Binder mutations along a thioesterase strand edge

A phenylalanine marked the middle of the site on this thioesterase domain-containing protein, where an exposed β-strand ran beside a glycine-rich stretch of helix. All structures and binding outcomes described here were predicted by a model, not measured.

Target sequence: MKFADLLTSCRASGDLGPMVQSIPYANFLDLRIDIKGDEFTCILPFEKKLIGNPVLPALHGGATGGFLECAGLFYLLWKMDTKTLPKTIDFNIDYLRTGQPRDTFANVVMVKLGRRVANLRIEAWQSSPDKPIALGHCNFMLDA

Starting 77-residue minibinder: MEEYKKKLQKLLKENGLPDWEVLEVSFKDSIVTIRVKNVKTGSRLRVSFKAPDPSKENVMIAISVVIELLLSQKAQN

Predicted structure:
Amino acid sequence: MKFADLLTSCRASGDLGPMVQSIPYANFLDLRIDIKGDEFTCILPFEKKLIGNPVLPALHGGATGGFLECAGLFYLLWKMDTKTLPKTIDFNIDYLRTGQPRDTFANVVMVKLGRRVANLRIEAWQSSPDKPIALGHCNFMLDA
Amino acid sequence: MEEYKKKLQKLLKENGLPDWEVLEVSFKDSIVTIRVKNVKTGSRLRVSFKAPDPSKENVMIAISVVIELLLSQKAQN
């Protein structure tokens, strides 16, 4: 099944799960997407494989970083009528707090929508959205 | 930082990303920055984050993020 056909099917069903499964890294992370009206939340379920420092313990920074990027990507796939996967061209990460061994959530804000580039801010949090563990600032190249 | 640039270039080849060239691996003003370019498409990627020092652990986090982002982009095009 082509990517565009898969996206169309997911939109018709209201479930982006098959889209997540089609992207190897997102599937490896077992990402979940929760859409309630205009609210988009990407979820990184905790699994032991996500631990980078087993002594603390603490989530791997690479897993948190990858999660932020995937959240932005799926937000664009949900918000935009794109037929191909947007490409990340710039990604800045601020690691604010140690990631604990529990579920992580991400919310996405469209900072600016240009003709060829979308600028997103992604906030990852665990206990409270007011105390994010990491922030992502991404520019995605749009398929226009 | 040159050793990490060579390491990332080797990892790109080993992960099936041979068209990606490492332009920069640097640490300045408490920021680790990695820039790469696809020599066939002209596509670019920059990853940066604040780190207290240019330790192996901090630089390897940035390298891991670059590899995972490029593999994700490859999977659907």
């Amino acid at each position: 099944m082509k990517f565009a056909d898969l996206l169309t099917s997911c939109r018709a069903s209201g479930d982006l799960g098959p889209m997540v499964q089609s992207i190897p890294y997102a599937n490896f992370l077992d990402l979940r997407i929760d859409i309630k009206g205009d609210e988009f939340t990407c979820i990184l379920p905790f699994e032991k494989k996500l631990i980078g420092n087993p002594v603390l313990p603490a989530l791997h920074g690479g897993a948190t970083g990858g999660f932020l990027e995937c959240a932005g990507l799926f937000y664009l796939l949900w918000k935009m009528d794109t037929k191909t996967l947007p490409k990340t061209i710039d990604f800045n990460i601020d690691y604010l707090r140690t990631g604990q061994p529990r579920d992580t959530f991400a919310n996405v804000v469209m900072v600016k929508l240009g003709r060829r580039v979308a600028n997103l801010r992604i906030e990852a949090w665990q206990s409270s959205p007011d105390k994010p563990i990491a922030l992502g600032h991404c520019n995605f190249m749009l398929d226009a | 930082m040159e050793e990490y640039k060579k390491k990332l270039q080797k990892l790109l080849k080993e992960n099936g990303l041979p068209d990606w060239e490492v332009l920069e691996v640097s640490f300045k003003d408490s920021i680790v920055t990695i820039r790469v370019k696809n020599v066939k498409t002209g596509s670019r990627l920059r990853v940066s984050f604040k780190a207290p020092d240019p330790s192996k652990e901090n630089v390897m986090i940035a390298i891991s993020v670059v590899i995972e982002l490029l593999l994700s982009q490859k999977a659907q095009n």

The binder's third strand paired with the backbone of target I89, F91 and I93. Its second helix covered the side chain of that phenylalanine, F91, and reached toward target I23 and Y25. Each design mutated the best binder so far, called the parent, and was compared with it.

The first design carried E68→I, replacing a helix glutamate that lay against target Y25. It was predicted to boost binding greatly and became the parent. I68 kept the tyrosine contact and reached target G62, while binder L45 picked up target I89. An aromatic ring and a bare glycine surface probably suited a hydrocarbon better than a carboxylate, which is costly to take out of water.

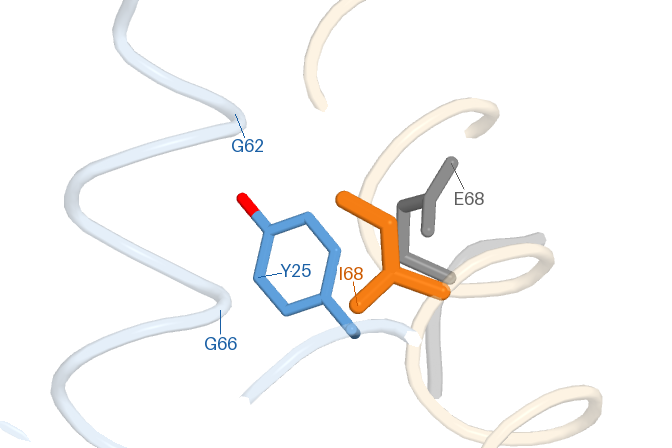
E68→I, with the old side chain gray, the new one orange, and target Y25, G62 and G66 blue. The close-ups each come from a single predicted structure, whose polar contacts are dashed; the text counts only contacts that most of the models share.

Next came V65→E and S72→R in the helix. The valine had rested on target F91 and I93, and the serine had grazed target I23, Y25 and L85. By the model, this design was less likely to bind. Binder E65 hydrogen-bonded to target Y95 and the G62 backbone, and R72 formed a salt bridge with target E69. The pose shifted, however, so the polar gains may not have repaid the lost nonpolar packing.

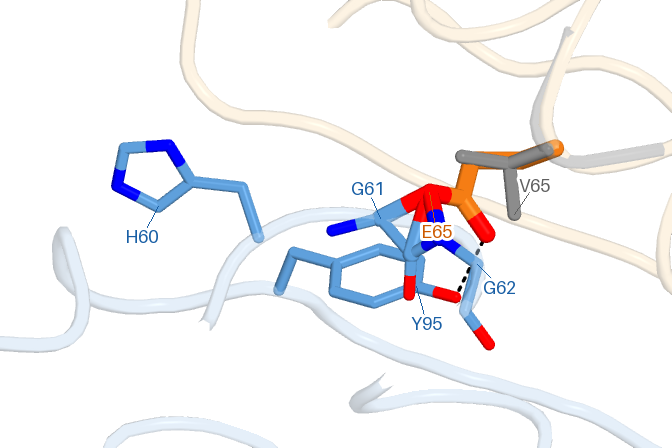
V65→E near target H60, G61, G62 and Y95, with the old binder laid onto the new pose.

In the strand, L45→I was paired with K50→R. The leucine had sat against target T88 and I89, while the lysine hardly reached target I93. Predicted binding fell sharply. I45 only skimmed the leucine's partners, and R50 added no contact. Lost packing at 45 was a plausible cause, though the two effects could not be separated.

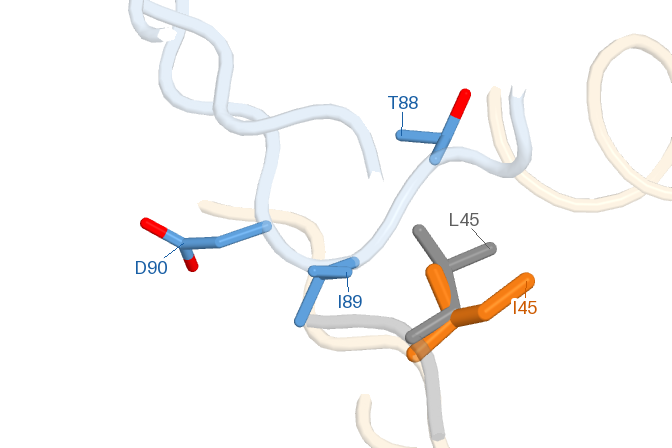
L45→I beside target T88, I89 and D90.

L45→V alone replaced the same leucine over target T88 and I89. It was predicted to diminish binding. The valine scarcely met either residue, although the binder helix gained contacts with target G65 and G66. A short, β-branched side chain apparently lacked leucine's reach.

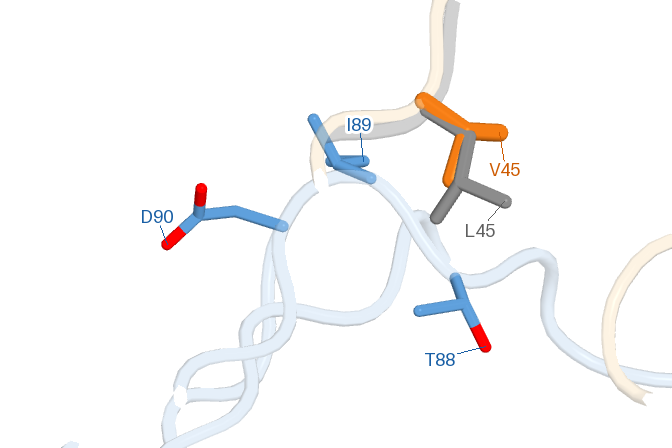
L45→V beside target T88, I89 and D90.

Q73→V and Q76→K altered the end of the helix. Q73 had touched target K87 and hydrogen-bonded to the T88 backbone, and Q76 had leaned on target I23 and L85. The model judged binding less likely. V73 made little contact, K76 formed a salt bridge with target E69, and the strand pairing slipped. The new charge pair may have come at the expense of the original seating.

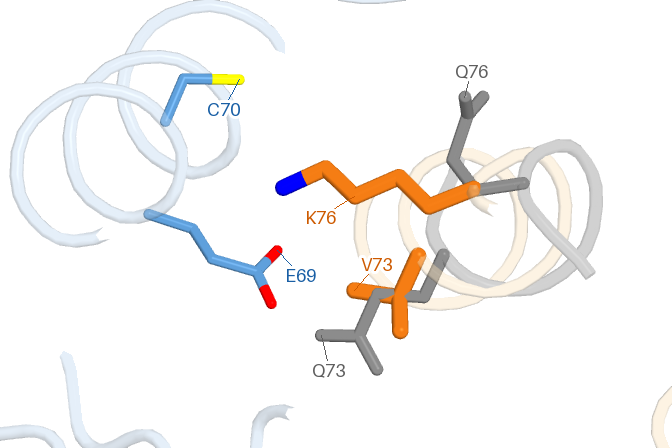
Q73→V and Q76→K near target E69 and C70, with the old binder laid onto the new pose.

S72→I enlarged the serine that just brushed target I23, Y25 and L85. Predicted binding diminished, and the parent stayed. I72 settled against target I23 and Y25, but binder L69 lost target T88. In this setting, the added bulk perhaps disturbed packing a helical turn away.

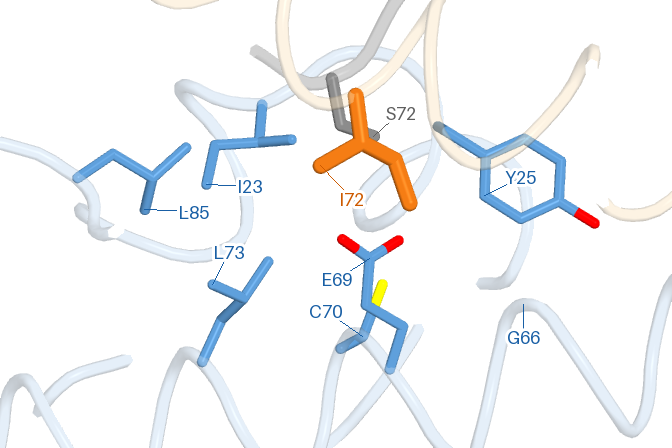
S72→I among target I23, Y25, G66, E69, C70, L73 and L85.

S43→D put a charge on a strand position that had scarcely reached target K87. Predicted binding was essentially unchanged, and the mutation was not kept. D43 did form a salt bridge with the lysine, but such pairs often only repay the cost of shedding water.

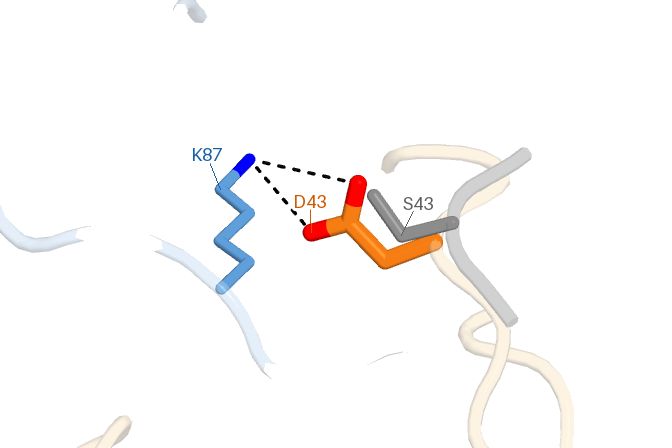
S43→D beside target K87.

L45→N and S48→Y replaced the leucine over target T88 and I89 and a serine that hydrogen-bonded to target N92 while pairing with the F91 and I93 backbone. This design was far less likely to bind, by the model. It could not be placed reliably on the target, so there were no contacts to explain the loss or assign it to either mutation.

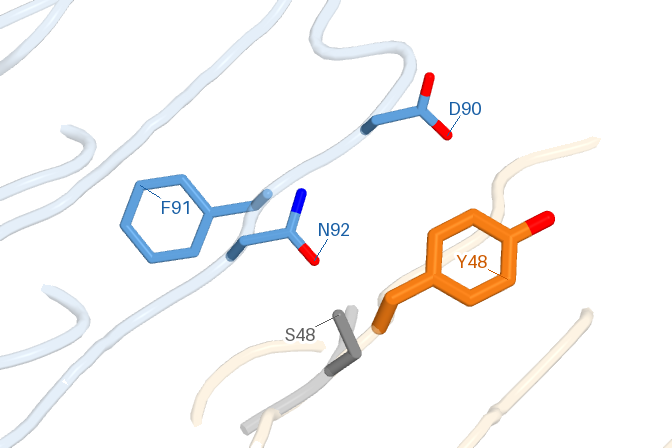
S48→Y with target D90, F91 and N92.

L45→M changed that leucine again, together with R46→K, at an arginine that paired with the backbone of target I89 and F91 and made a salt bridge to D90. The pair was predicted to diminish binding greatly. Yet K46 preserved those bonds, and M45 still met target T88, though no longer I89. These modest differences did not explain so large a drop.

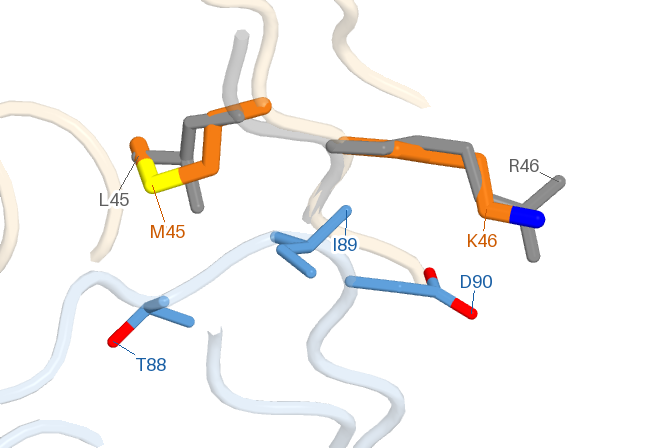
L45→M and R46→K beside target T88, I89 and D90.

S48→A removed the hydroxyl next to target N92, while V65→L lengthened the side chain over target F91 and I93. Binding became much less likely in the model. A48 kept the strand pairing but lost its bonds to target N92, L65 turned toward target G62 and G65, and binder L69 left target T88. Either the missing bonds or crowding beneath the helix could have been responsible.

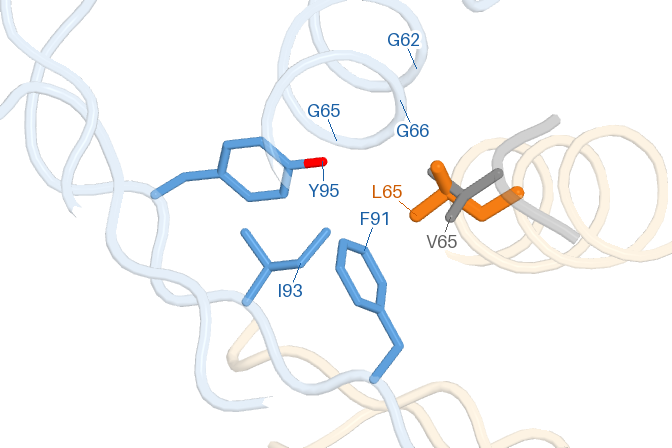
V65→L among target G62, G65, G66, F91, I93 and Y95.

L69→F came with Q76→H. The leucine had contacted target E69, T88 and F91, and the glutamine target I23 and L85. Together they were predicted to boost binding, and both were carried forward. F69 kept the leucine's partners, while H76 lay against target F3 and L85 and hydrogen-bonded to S22. Binder V65 lost target F91. A broader nonpolar face at 69, a better anchored helix end, or both may have helped.

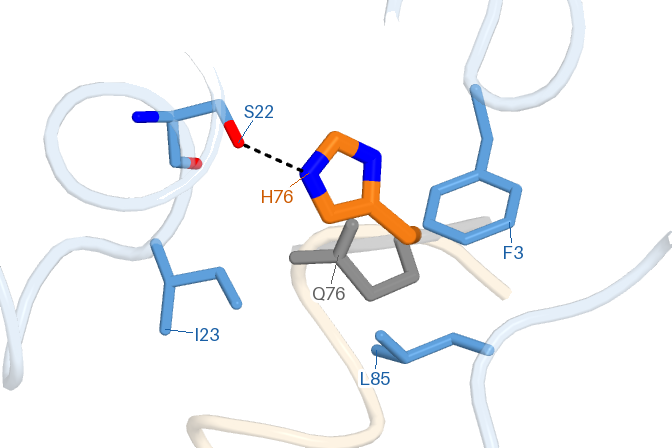
Q76→H with target F3, S22, I23 and L85.

S72→I was then made in this parent, where the serine lightly touched target I23, Y25, E69 and L85. The design was more likely to bind, by the model, and became the parent. I72 again met target I23 and Y25, although binder L45 lost target I89 and Q73 lost its bond to target T88. Binder F69 held on to target T88 where leucine had let go, so the reversal probably reflected the changed neighbors at 69, 76 or both.

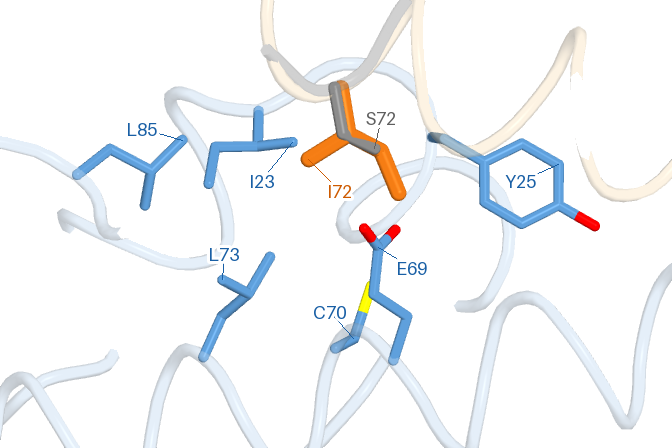
S72→I among target I23, Y25, E69, C70, L73 and L85.

F69→R replaced the ring lying on target G65, E69, T88 and F91. Predicted binding dropped steeply. R69 formed a salt bridge with target E69 but gave up the packing on F91 and T88, and the binder's strand shifted register. This spot seemed to need nonpolar bulk despite the nearby acid.

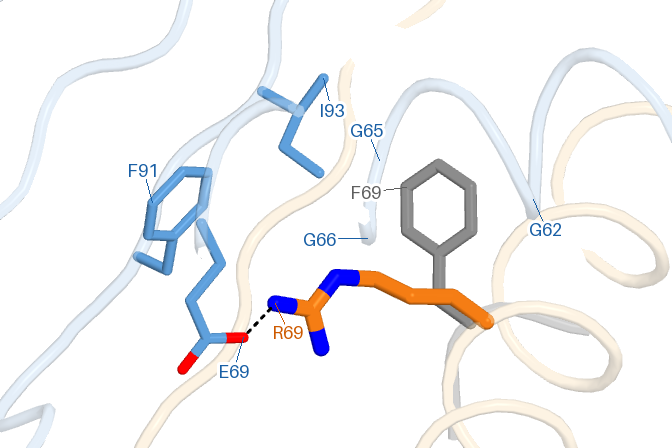
F69→R near target G62, G65, G66, E69, F91 and I93, with the old binder laid onto the new pose.

S48→N and F49→V changed the serine bonded to target N92 and the adjacent ring on target I93 and Y95. The model found binding more likely, and both mutations were kept. N48 hydrogen-bonded to target N92 and also packed against it, while V49 retained target Y95. Binder K50 now paired with the backbone of target I93 and formed a salt bridge with D94. The two mutations may have let the strand lie closer at that end.

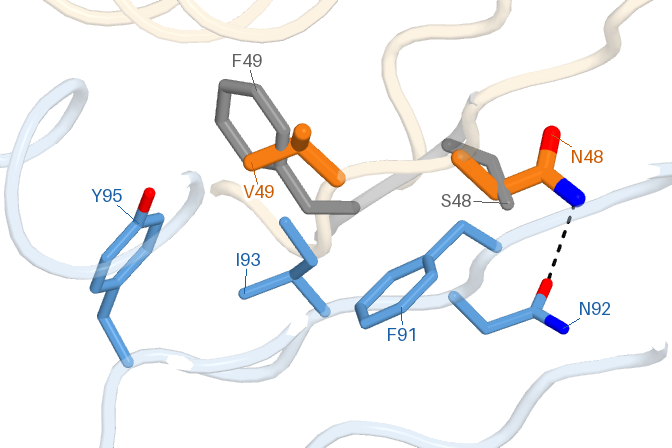
S48→N and F49→V along target F91, N92, I93 and Y95.

F69→R was tried in the new parent, whose ring touched target G65, E69 and F91. It was predicted to diminish binding severely. No dependable pose emerged, so contacts could not be read, but the result again suggested a need for nonpolar packing here.

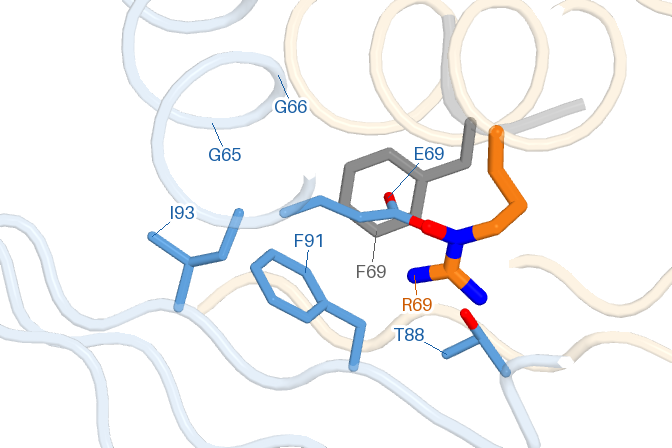
F69→R with target G65, G66, E69, T88, F91 and I93.

I61→L moved the branch point of a helix side chain resting on target G61 and Y95. The design was about as likely to bind as its parent, by the model, and was not kept. L61 held the same partners, with added contacts farther along the helix, so the position appeared to accept either shape.

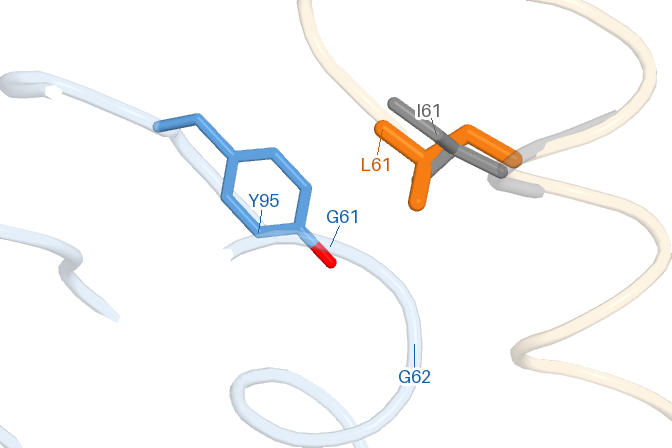
I61→L beside target G61, G62 and Y95.

The best design overall carried S48→N, F49→V, E68→I, L69→F, S72→I and Q76→H, and was predicted to be far more likely to bind than the start.

Its sequence: MEEYKKKLQKLLKENGLPDWEVLEVSFKDSIVTIRVKNVKTGSRLRVNVKAPDPSKENVMIAISVVIIFLLIQKAHN

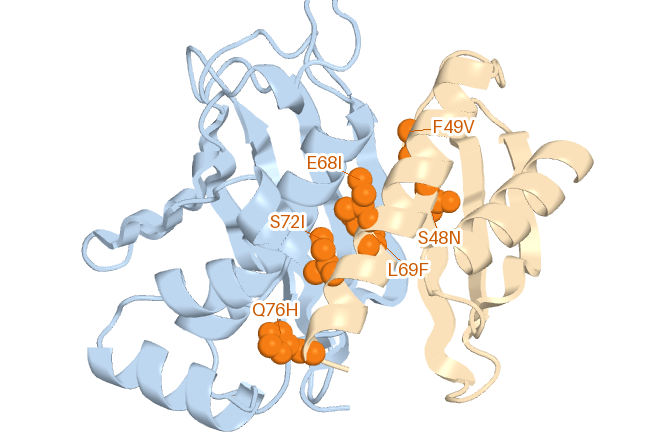
The final complex, with the target pale blue, the binder pale orange, and side chains that differ from the start as orange spheres.

The predictions favored a binder that paired a strand with target I89, F91 and I93 and laid a nonpolar helix face alongside. On the binder's strand, they favored leucine at 45 against target T88, arginine at 46 beside target D90, and a compact hydrogen-bonding residue at 48 for target N92, combined with valine at 49 and with lysine at 50 reaching target D94. On the helix, the clearest single gain came from isoleucine at 68, against target Y25 and G62. Around it, the model preferred isoleucine or leucine at 61, valine at 65, and phenylalanine at 69 together with histidine at 76. Isoleucine at 72 helped only once that pair was present.

The predictions disfavored every design that replaced binder L45 or V65, although most carried a second mutation. They also disfavored an acid at binder position 68 and designs that brought a positive charge to target E69, where each salt bridge came with a shifted pose and weaker predicted binding.